Side-chain changes in a minibinder against a fungal phosphoglycerate mutase family protein

The binder covers a mostly helical surface of its target, a fungal protein of the phosphoglycerate mutase family. Aromatic and small nonpolar residues lie there among glutamates, lysines and glutamines. The starting design, 94 residues long, meets this surface with its second and third helices. All structures here are computed, and every effect on binding is a judgment from a modelled interface, not a measurement.

Target: MGWFDDSSDQAQAYEEVTQRPHEAKWSHELIGGAAAYEAAKAYEDHVAQNGHPDEHAQAKEILAGAIGFFVDREVETKGLDFIDREKAKRHAQQQAEEQLNNQYGDRW

Starting binder: SNYDFDGMTFDEAYEIISRETSILKAAAKDPNLTSEEARSIIDDAEGLMMAVVRYLDKHRKELTEEEVDKLISSVDSLSDIMIGLYLLLARLNA

Predicted starting complex, target first:
């Protein structure tokens, strides 16, 4: 059996998640939260470079794309394949849309 | 800002986390916020959130489900603050 590689740590993490389902939930919420603020930061950079989007739906699409990128990057780079990506993305999207509405309300 | 809760009991850490989160949330709602003030709040919120995540990661097997839920709720609140302020900065910069 191979020793000293990262797959050993990933296998241990997988066993902990499958034995403690509530920790898997916590992990996707943490990843989602991190992705959401990273996406909002990227959105600010996008607006600075390209100007403000013309429509609310366009802003939502930009944020959703950035969220997808940051969730996938975190899962892939840290070997977190046990995380429910779709729940993480949905959580992050919900946070971002709520704050978009708070900052813009019905006006665009 | 350099937050560190390592070595604290949950009650000690959470008292500070909940108080600081409330202060940052109130500061973020100031209708007269400048860009520099918003960036300062973002920096503090990020530092606090990272310290909460480090505490949670280091102590998660010792914490109850309720205690973990409270820490996750704090992370969500801090993320909300930062998202809102980044979107505000985008609006001000437009």

Each mutant is made from the best design so far, called the parent, and compared with it.

1. Four binder changes come together: arginine 39 to lysine, leucine 56 to phenylalanine, valine 68 to tyrosine and glycine 84 to tyrosine. Predicted affinity holds about level, and the parent stays. Tyr68 extends from the target's Trp26 to His22 and Glu23, Tyr84 lies against target Gln103, and Phe56 rests on target Leu30 as leucine did. Lys39 loses the salt bridge to target Glu44. Gains and losses may cancel, or each may matter little.

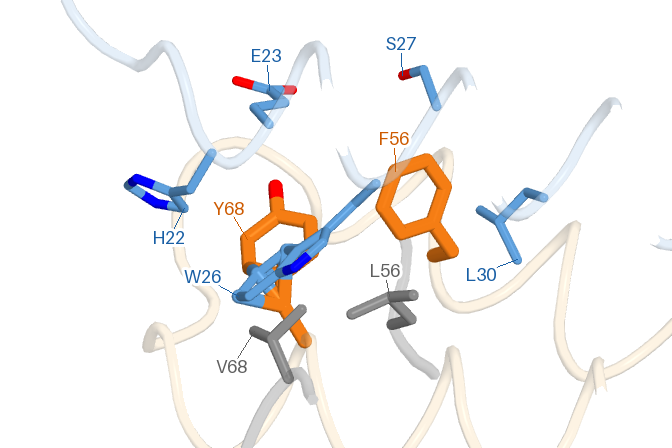
Valine 68 to tyrosine and leucine 56 to phenylalanine beside target His22, Glu23, Trp26, Ser27 and Leu30, with old side chains gray, new ones orange and target residues blue. The close-ups each come from a single predicted structure, whose polar contacts are dashed; the description keeps to bonds found in a majority of the models.

2. Methionine 82 to arginine, in the third helix, makes predicted affinity fall sharply. Methionine lies against the target's Tyr37, whereas the mutant has no reliable modelled placement. A charged group is probably hard to accommodate where a flexible nonpolar chain covers the ring.

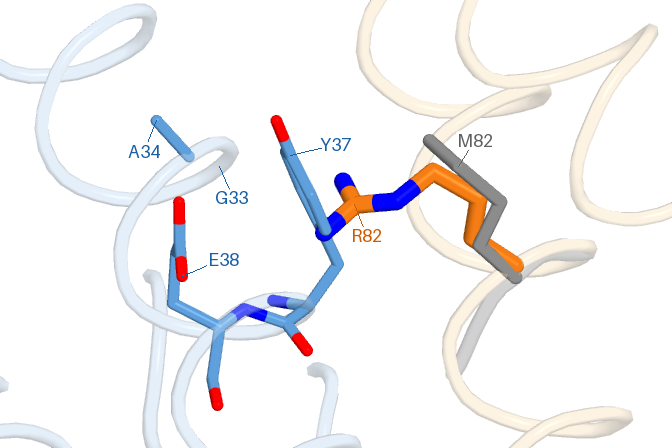
Methionine 82 to arginine, overlaid on the parent's pose, near target Gly33, Ala34, Tyr37 and Glu38.

3. With leucine 56 to tyrosine, in the second helix, predicted affinity rises, and this mutant becomes the parent. Leucine touches the target's Leu30, while tyrosine lies against Glu23 and Trp26. The binder's Val53 now meets Trp26 and Leu30, and its Met50 reaches target Trp3, although Val68 and Val75 give up contacts. A ring with a polar tip plausibly suits this boundary between tryptophan and glutamate.

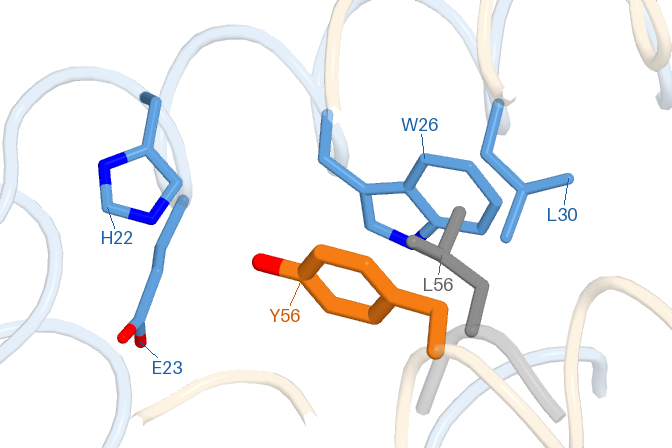
Leucine 56 to tyrosine with target His22, Glu23, Trp26 and Leu30.

4. Tyrosine 56 to isoleucine brings a steep fall in predicted affinity. Isoleucine finds no lasting partner in place of the target's Glu23 and Trp26, and binder Val53 leaves Trp26 and Leu30. The short, branched side chain seems unable to span the gap that tyrosine fills.

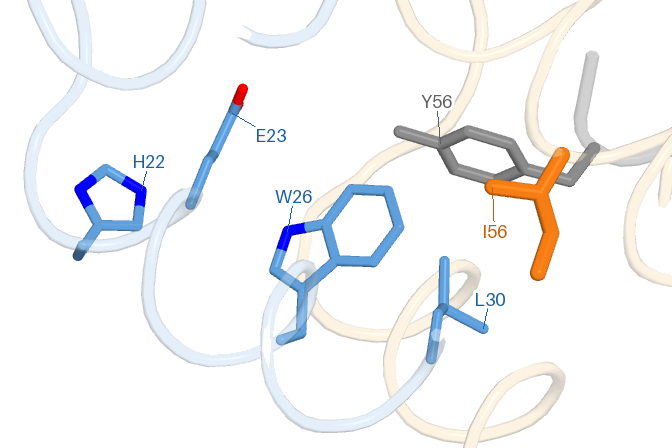
Tyrosine 56 to isoleucine with target His22, Glu23, Trp26 and Leu30.

5. Next is aspartate 69 to tyrosine, early in the third helix, and predicted affinity falls a long way. Aspartate forms a salt bridge with the target's Lys25, which tyrosine only grazes. New backbone hydrogen bonds appear farther along the helix, but they apparently cannot replace the charge pair.

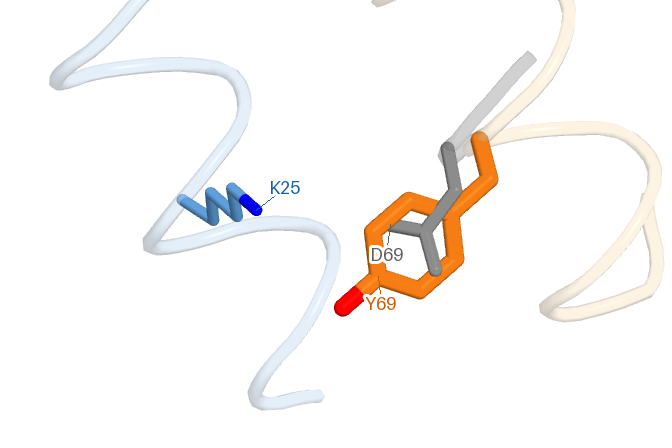
Aspartate 69 to tyrosine beside target Lys25.

6. This mutant combines valine 75 to aspartate, aspartate 76 to histidine, serine 79 to threonine and leucine 87 to isoleucine. Predicted affinity falls heavily, and the model cannot settle on a binding position. In the parent, Val75 touches the target's Trp26, Asp76 makes a backbone hydrogen bond with Gln95, Ser79 sits against Gly33, and Leu87 lies among Ala40, Tyr43, Gln99, Leu100 and Gln103. Burying an aspartate or crowding the glycine could be costly, but no single change can be blamed.

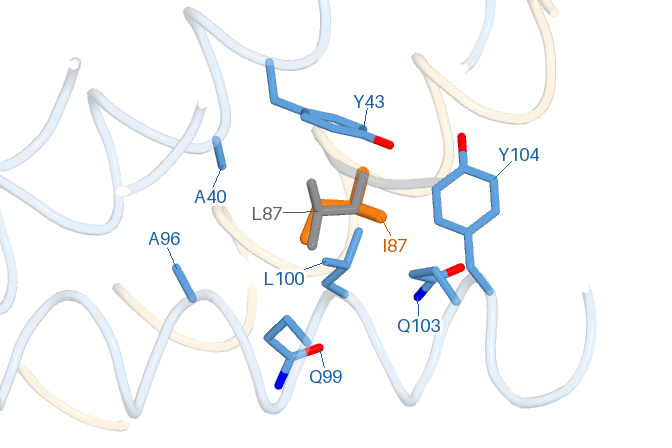
Leucine 87 to isoleucine with target Ala40, Tyr43, Ala96, Gln99, Leu100, Gln103 and Tyr104.

7. Methionine 50 to valine, isoleucine 72 to methionine, valine 75 to leucine and arginine 91 to tryptophan are made together. Predicted affinity falls far below the parent's, with no dependable model of the complex. The original Met50 covers the target's Met1 and Trp3, Ile72 and Val75 flank its Trp26, and Arg91 hydrogen-bonds to the backbone of its Gln103. Even swaps between nonpolar residues alter shape, and tryptophan lacks arginine's flexible reach, though these effects cannot be separated here.

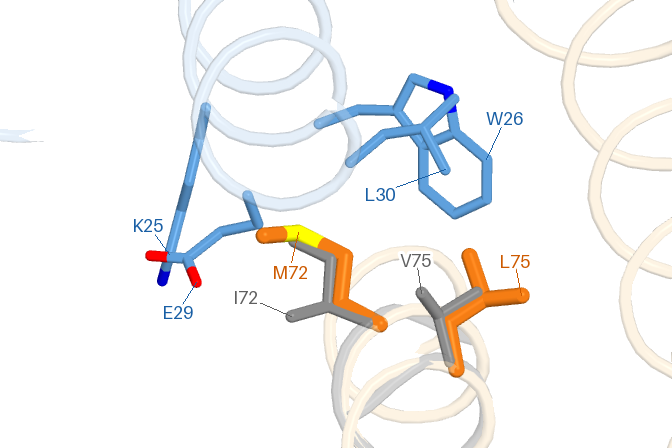
Isoleucine 72 to methionine and valine 75 to leucine, overlaid on the parent's pose, near target Lys25, Trp26, Glu29 and Leu30.

8. On changing valine 68 to asparagine, predicted affinity falls. Asparagine keeps valine's contact with the target's His22 and adds a hydrogen bond to its backbone. Elsewhere, binder Arg60 loses its salt bridge to target Glu23, and binder Tyr86 leaves target Tyr37. The new bond may not repay the cost of taking an amide out of water.

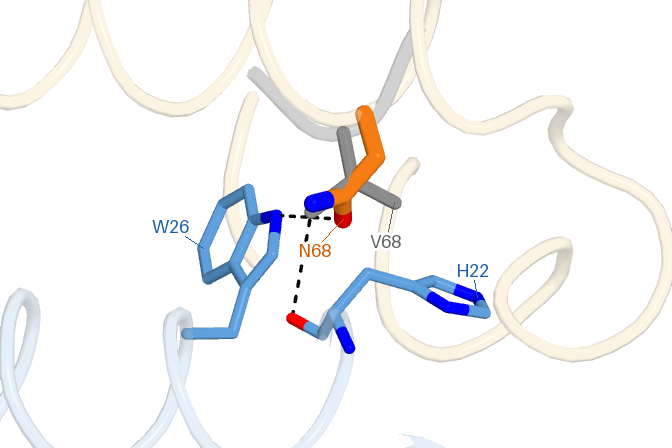
Valine 68 to asparagine with target His22 and Trp26.

9. Predicted affinity rises with leucine 87 to phenylalanine, which is carried forward. The ring keeps leucine's contacts with the target's Ala40, Tyr43, Gln99, Leu100 and Gln103, and reaches on to Leu63 and Ala96. This suggests a largely nonpolar pocket with room that leucine leaves unused. The binder's Arg60 and Lys61 also gain salt bridges to target Glu16.

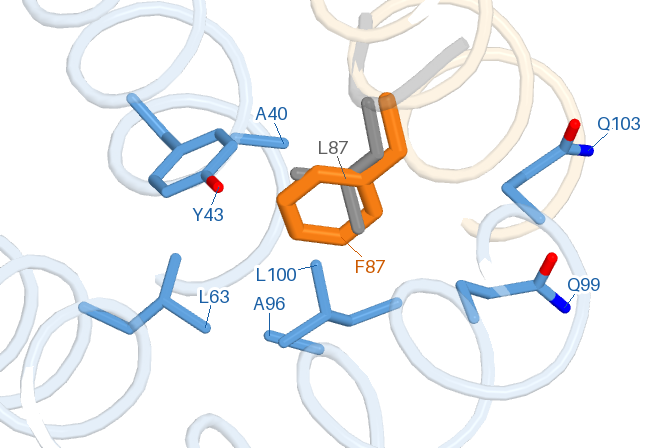
Leucine 87 to phenylalanine among target Ala40, Tyr43, Leu63, Ala96, Gln99, Leu100 and Gln103.

10. Aspartate 80 to serine leaves predicted affinity essentially unchanged and is not kept. Either side chain hydrogen-bonds to the target's Gln95, so the negative charge appears dispensable. Neighbouring binder Ser79 loses its bond to the backbone of target Gly33 at no evident cost.

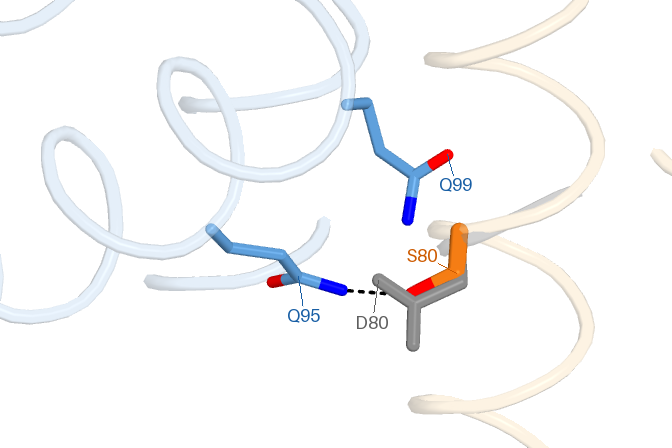
Aspartate 80 to serine with target Gln95 and Gln99.

11. Valine 52 to isoleucine, arginine 60 to lysine, phenylalanine 87 to valine and alanine 90 to aspartate form the next mutant. Predicted affinity falls steeply, and the binder's placement becomes uncertain. In the parent, Val52 only brushes the target's Trp26, Arg60 pairs with Glu16 and Glu23, and Ala90 fits against Tyr43, Glu44 and Val47. Valine would leave much of Phe87's pocket empty, and aspartate would put a like charge beside Glu44. Both are plausible causes, but neither is tested alone.

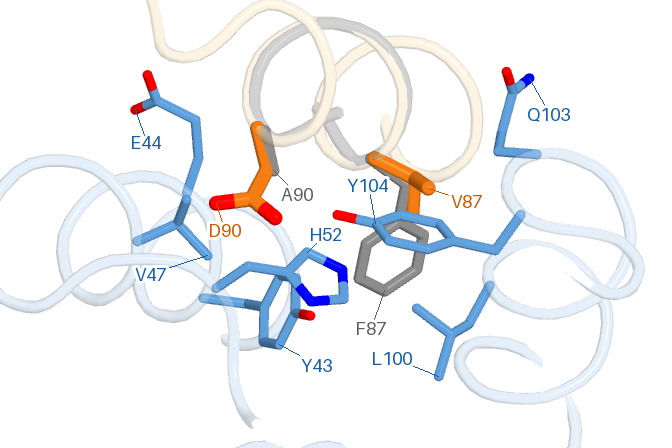
Phenylalanine 87 to valine and alanine 90 to aspartate, overlaid on the parent's pose, near target Tyr43, Glu44, Val47, His52, Leu100, Gln103 and Tyr104.

12. After glycine 84 to asparagine, predicted affinity is about the same, so the parent stands. Asparagine retains the backbone hydrogen bond to the target's Gln103 and adds side-chain bonds to Gln99 and Gln103. Amides pair readily, but these bonds may simply replace ones made to water.

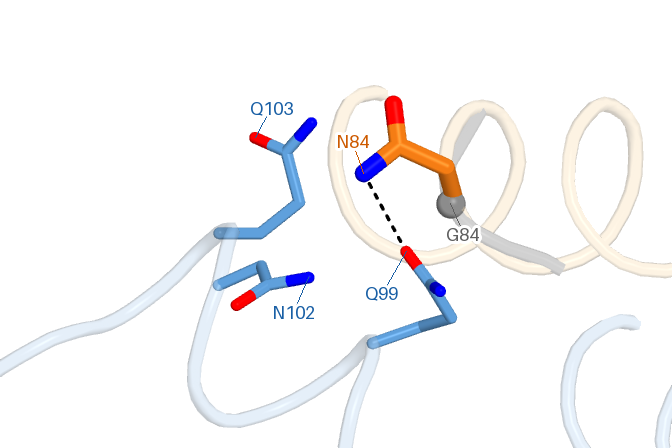
Glycine 84 to asparagine with target Gln99, Asn102 and Gln103.

13. Tyrosine 56 to leucine restores the starting residue, and predicted affinity falls sharply. The side chain trades the target's Trp26 for Leu30, binder Val53 loses both, and binder Lys61 parts from target Glu16. As with isoleucine, an aliphatic residue seems not to hold the second helix in the arrangement that tyrosine supports.

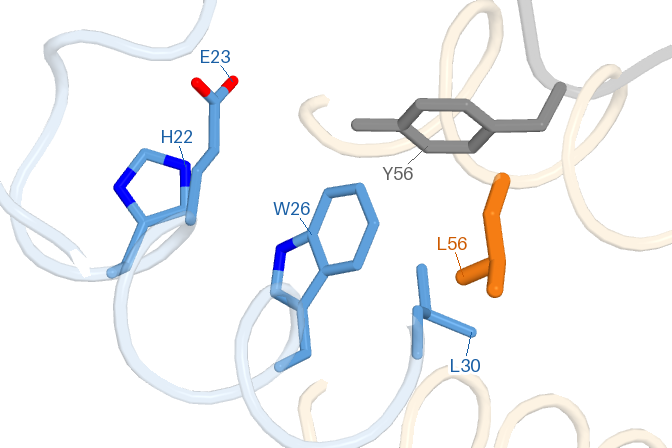
Tyrosine 56 to leucine with target His22, Glu23, Trp26 and Leu30.

14. Arginine 39 to asparagine, in the second helix, leaves predicted affinity steady and is not adopted. The salt bridge to the target's Glu44 disappears with no lasting contact in its place. Together with the lysine in the first mutant, this suggests that the pair contributes little.

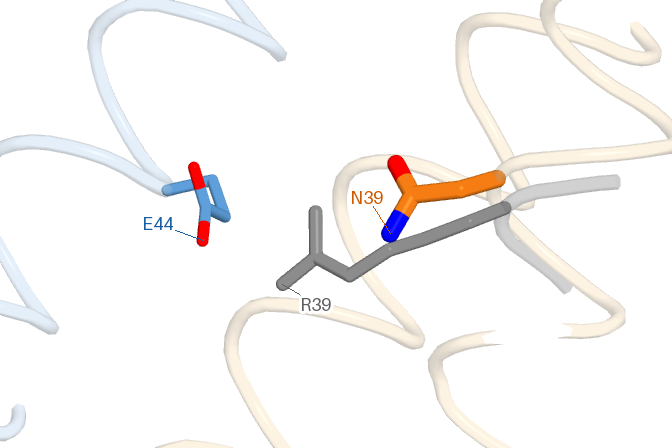
Arginine 39 to asparagine beside target Glu44.

15. Aspartate 80 to serine, glycine 84 to asparagine, tyrosine 86 to histidine and leucine 88 to phenylalanine are combined. Predicted affinity rises, and all four pass into the new parent. Ser80 keeps the bond to the target's Gln95 and touches Gln99, while Asn84 hydrogen-bonds to Gln99, Asn102 and Gln103. His86 preserves tyrosine's packing against target Tyr37, Ala40 and Lys41 and now hydrogen-bonds to Glu44. Phe88 lies against target Gln103, which leucine scarcely reached. Ser80 and Asn84 are each neutral alone, so the gain may come from the other two or from the combination.

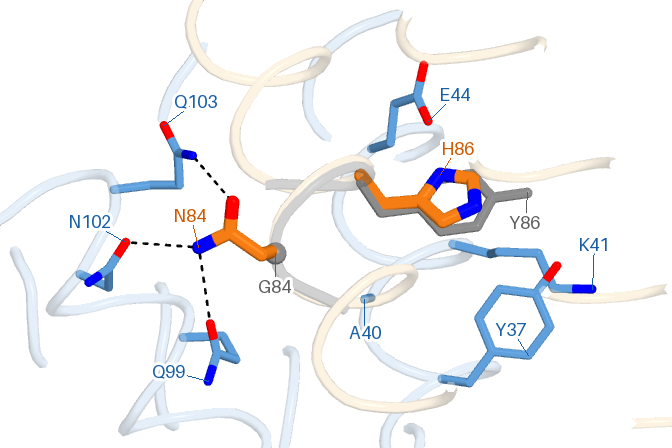
Tyrosine 86 to histidine and glycine 84 to asparagine with target Tyr37, Ala40, Lys41, Glu44, Gln99, Asn102 and Gln103.

16. With asparagine 93 to histidine, near the binder's end, predicted affinity shows no clear change, and the parent is retained. Asparagine hardly meets the target's Glu44, whereas histidine hydrogen-bonds to it and touches Ala48 as well. Contacts at this edge probably remain too exposed to add much.

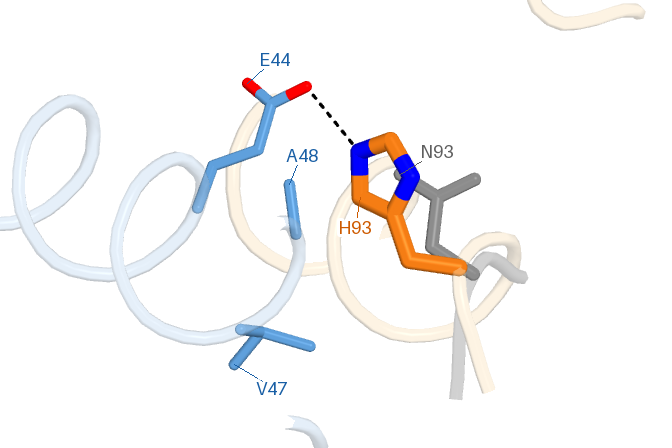
Asparagine 93 to histidine with target Glu44, Val47 and Ala48.

The best design overall is mutant 15, which carries Tyr56, Ser80, Asn84, His86, Phe87 and Phe88. Its predicted affinity is far above that of the start, and its interface is modelled with confidence.

Final binder: SNYDFDGMTFDEAYEIISRETSILKAAAKDPNLTSEEARSIIDDAEGLMMAVVRYYDKHRKELTEEEVDKLISSVDSLSSIMINLHFFLARLNA

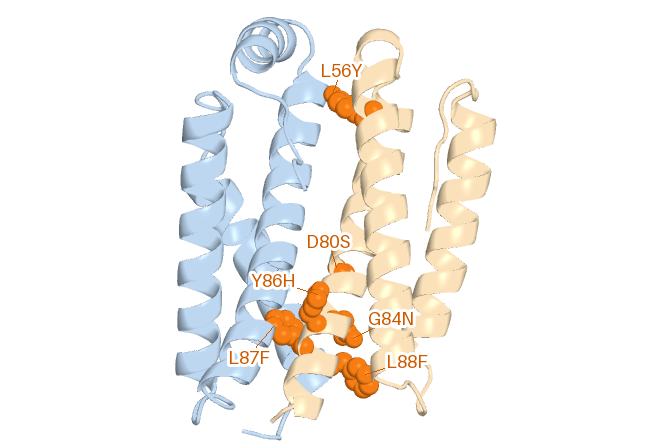
The whole final complex, with the target pale blue, the binder pale orange and side chains that differ from the start as orange spheres.

Against this target, the predictions favor two aromatic anchors on the binder: tyrosine at 56, against the target's Trp26, and phenylalanine at 87, in the pocket lined by the target's Tyr43, Leu63 and Leu100. Between them, the best model keeps nonpolar binder residues at 72, 75, 82 and 83, with small Ser79 facing target Gly33 and small Ala90 beside target Val47. The predictions also favor an acid at binder position 69 for target Lys25. Polar side chains at 80, 84 and 86, facing the target's glutamines and Glu44, are favored as a set with Phe88, while positions 39 and 93 tolerate the changes tried.

The changes to avoid, by these predictions, are leucine or isoleucine at 56, arginine at 82, tyrosine at 69 and asparagine at 68. Acids at 75 or 90 and branched replacements for the anchor at 87 are suspect, though seen only alongside other changes. An added hydrogen bond is not enough by itself to raise predicted affinity.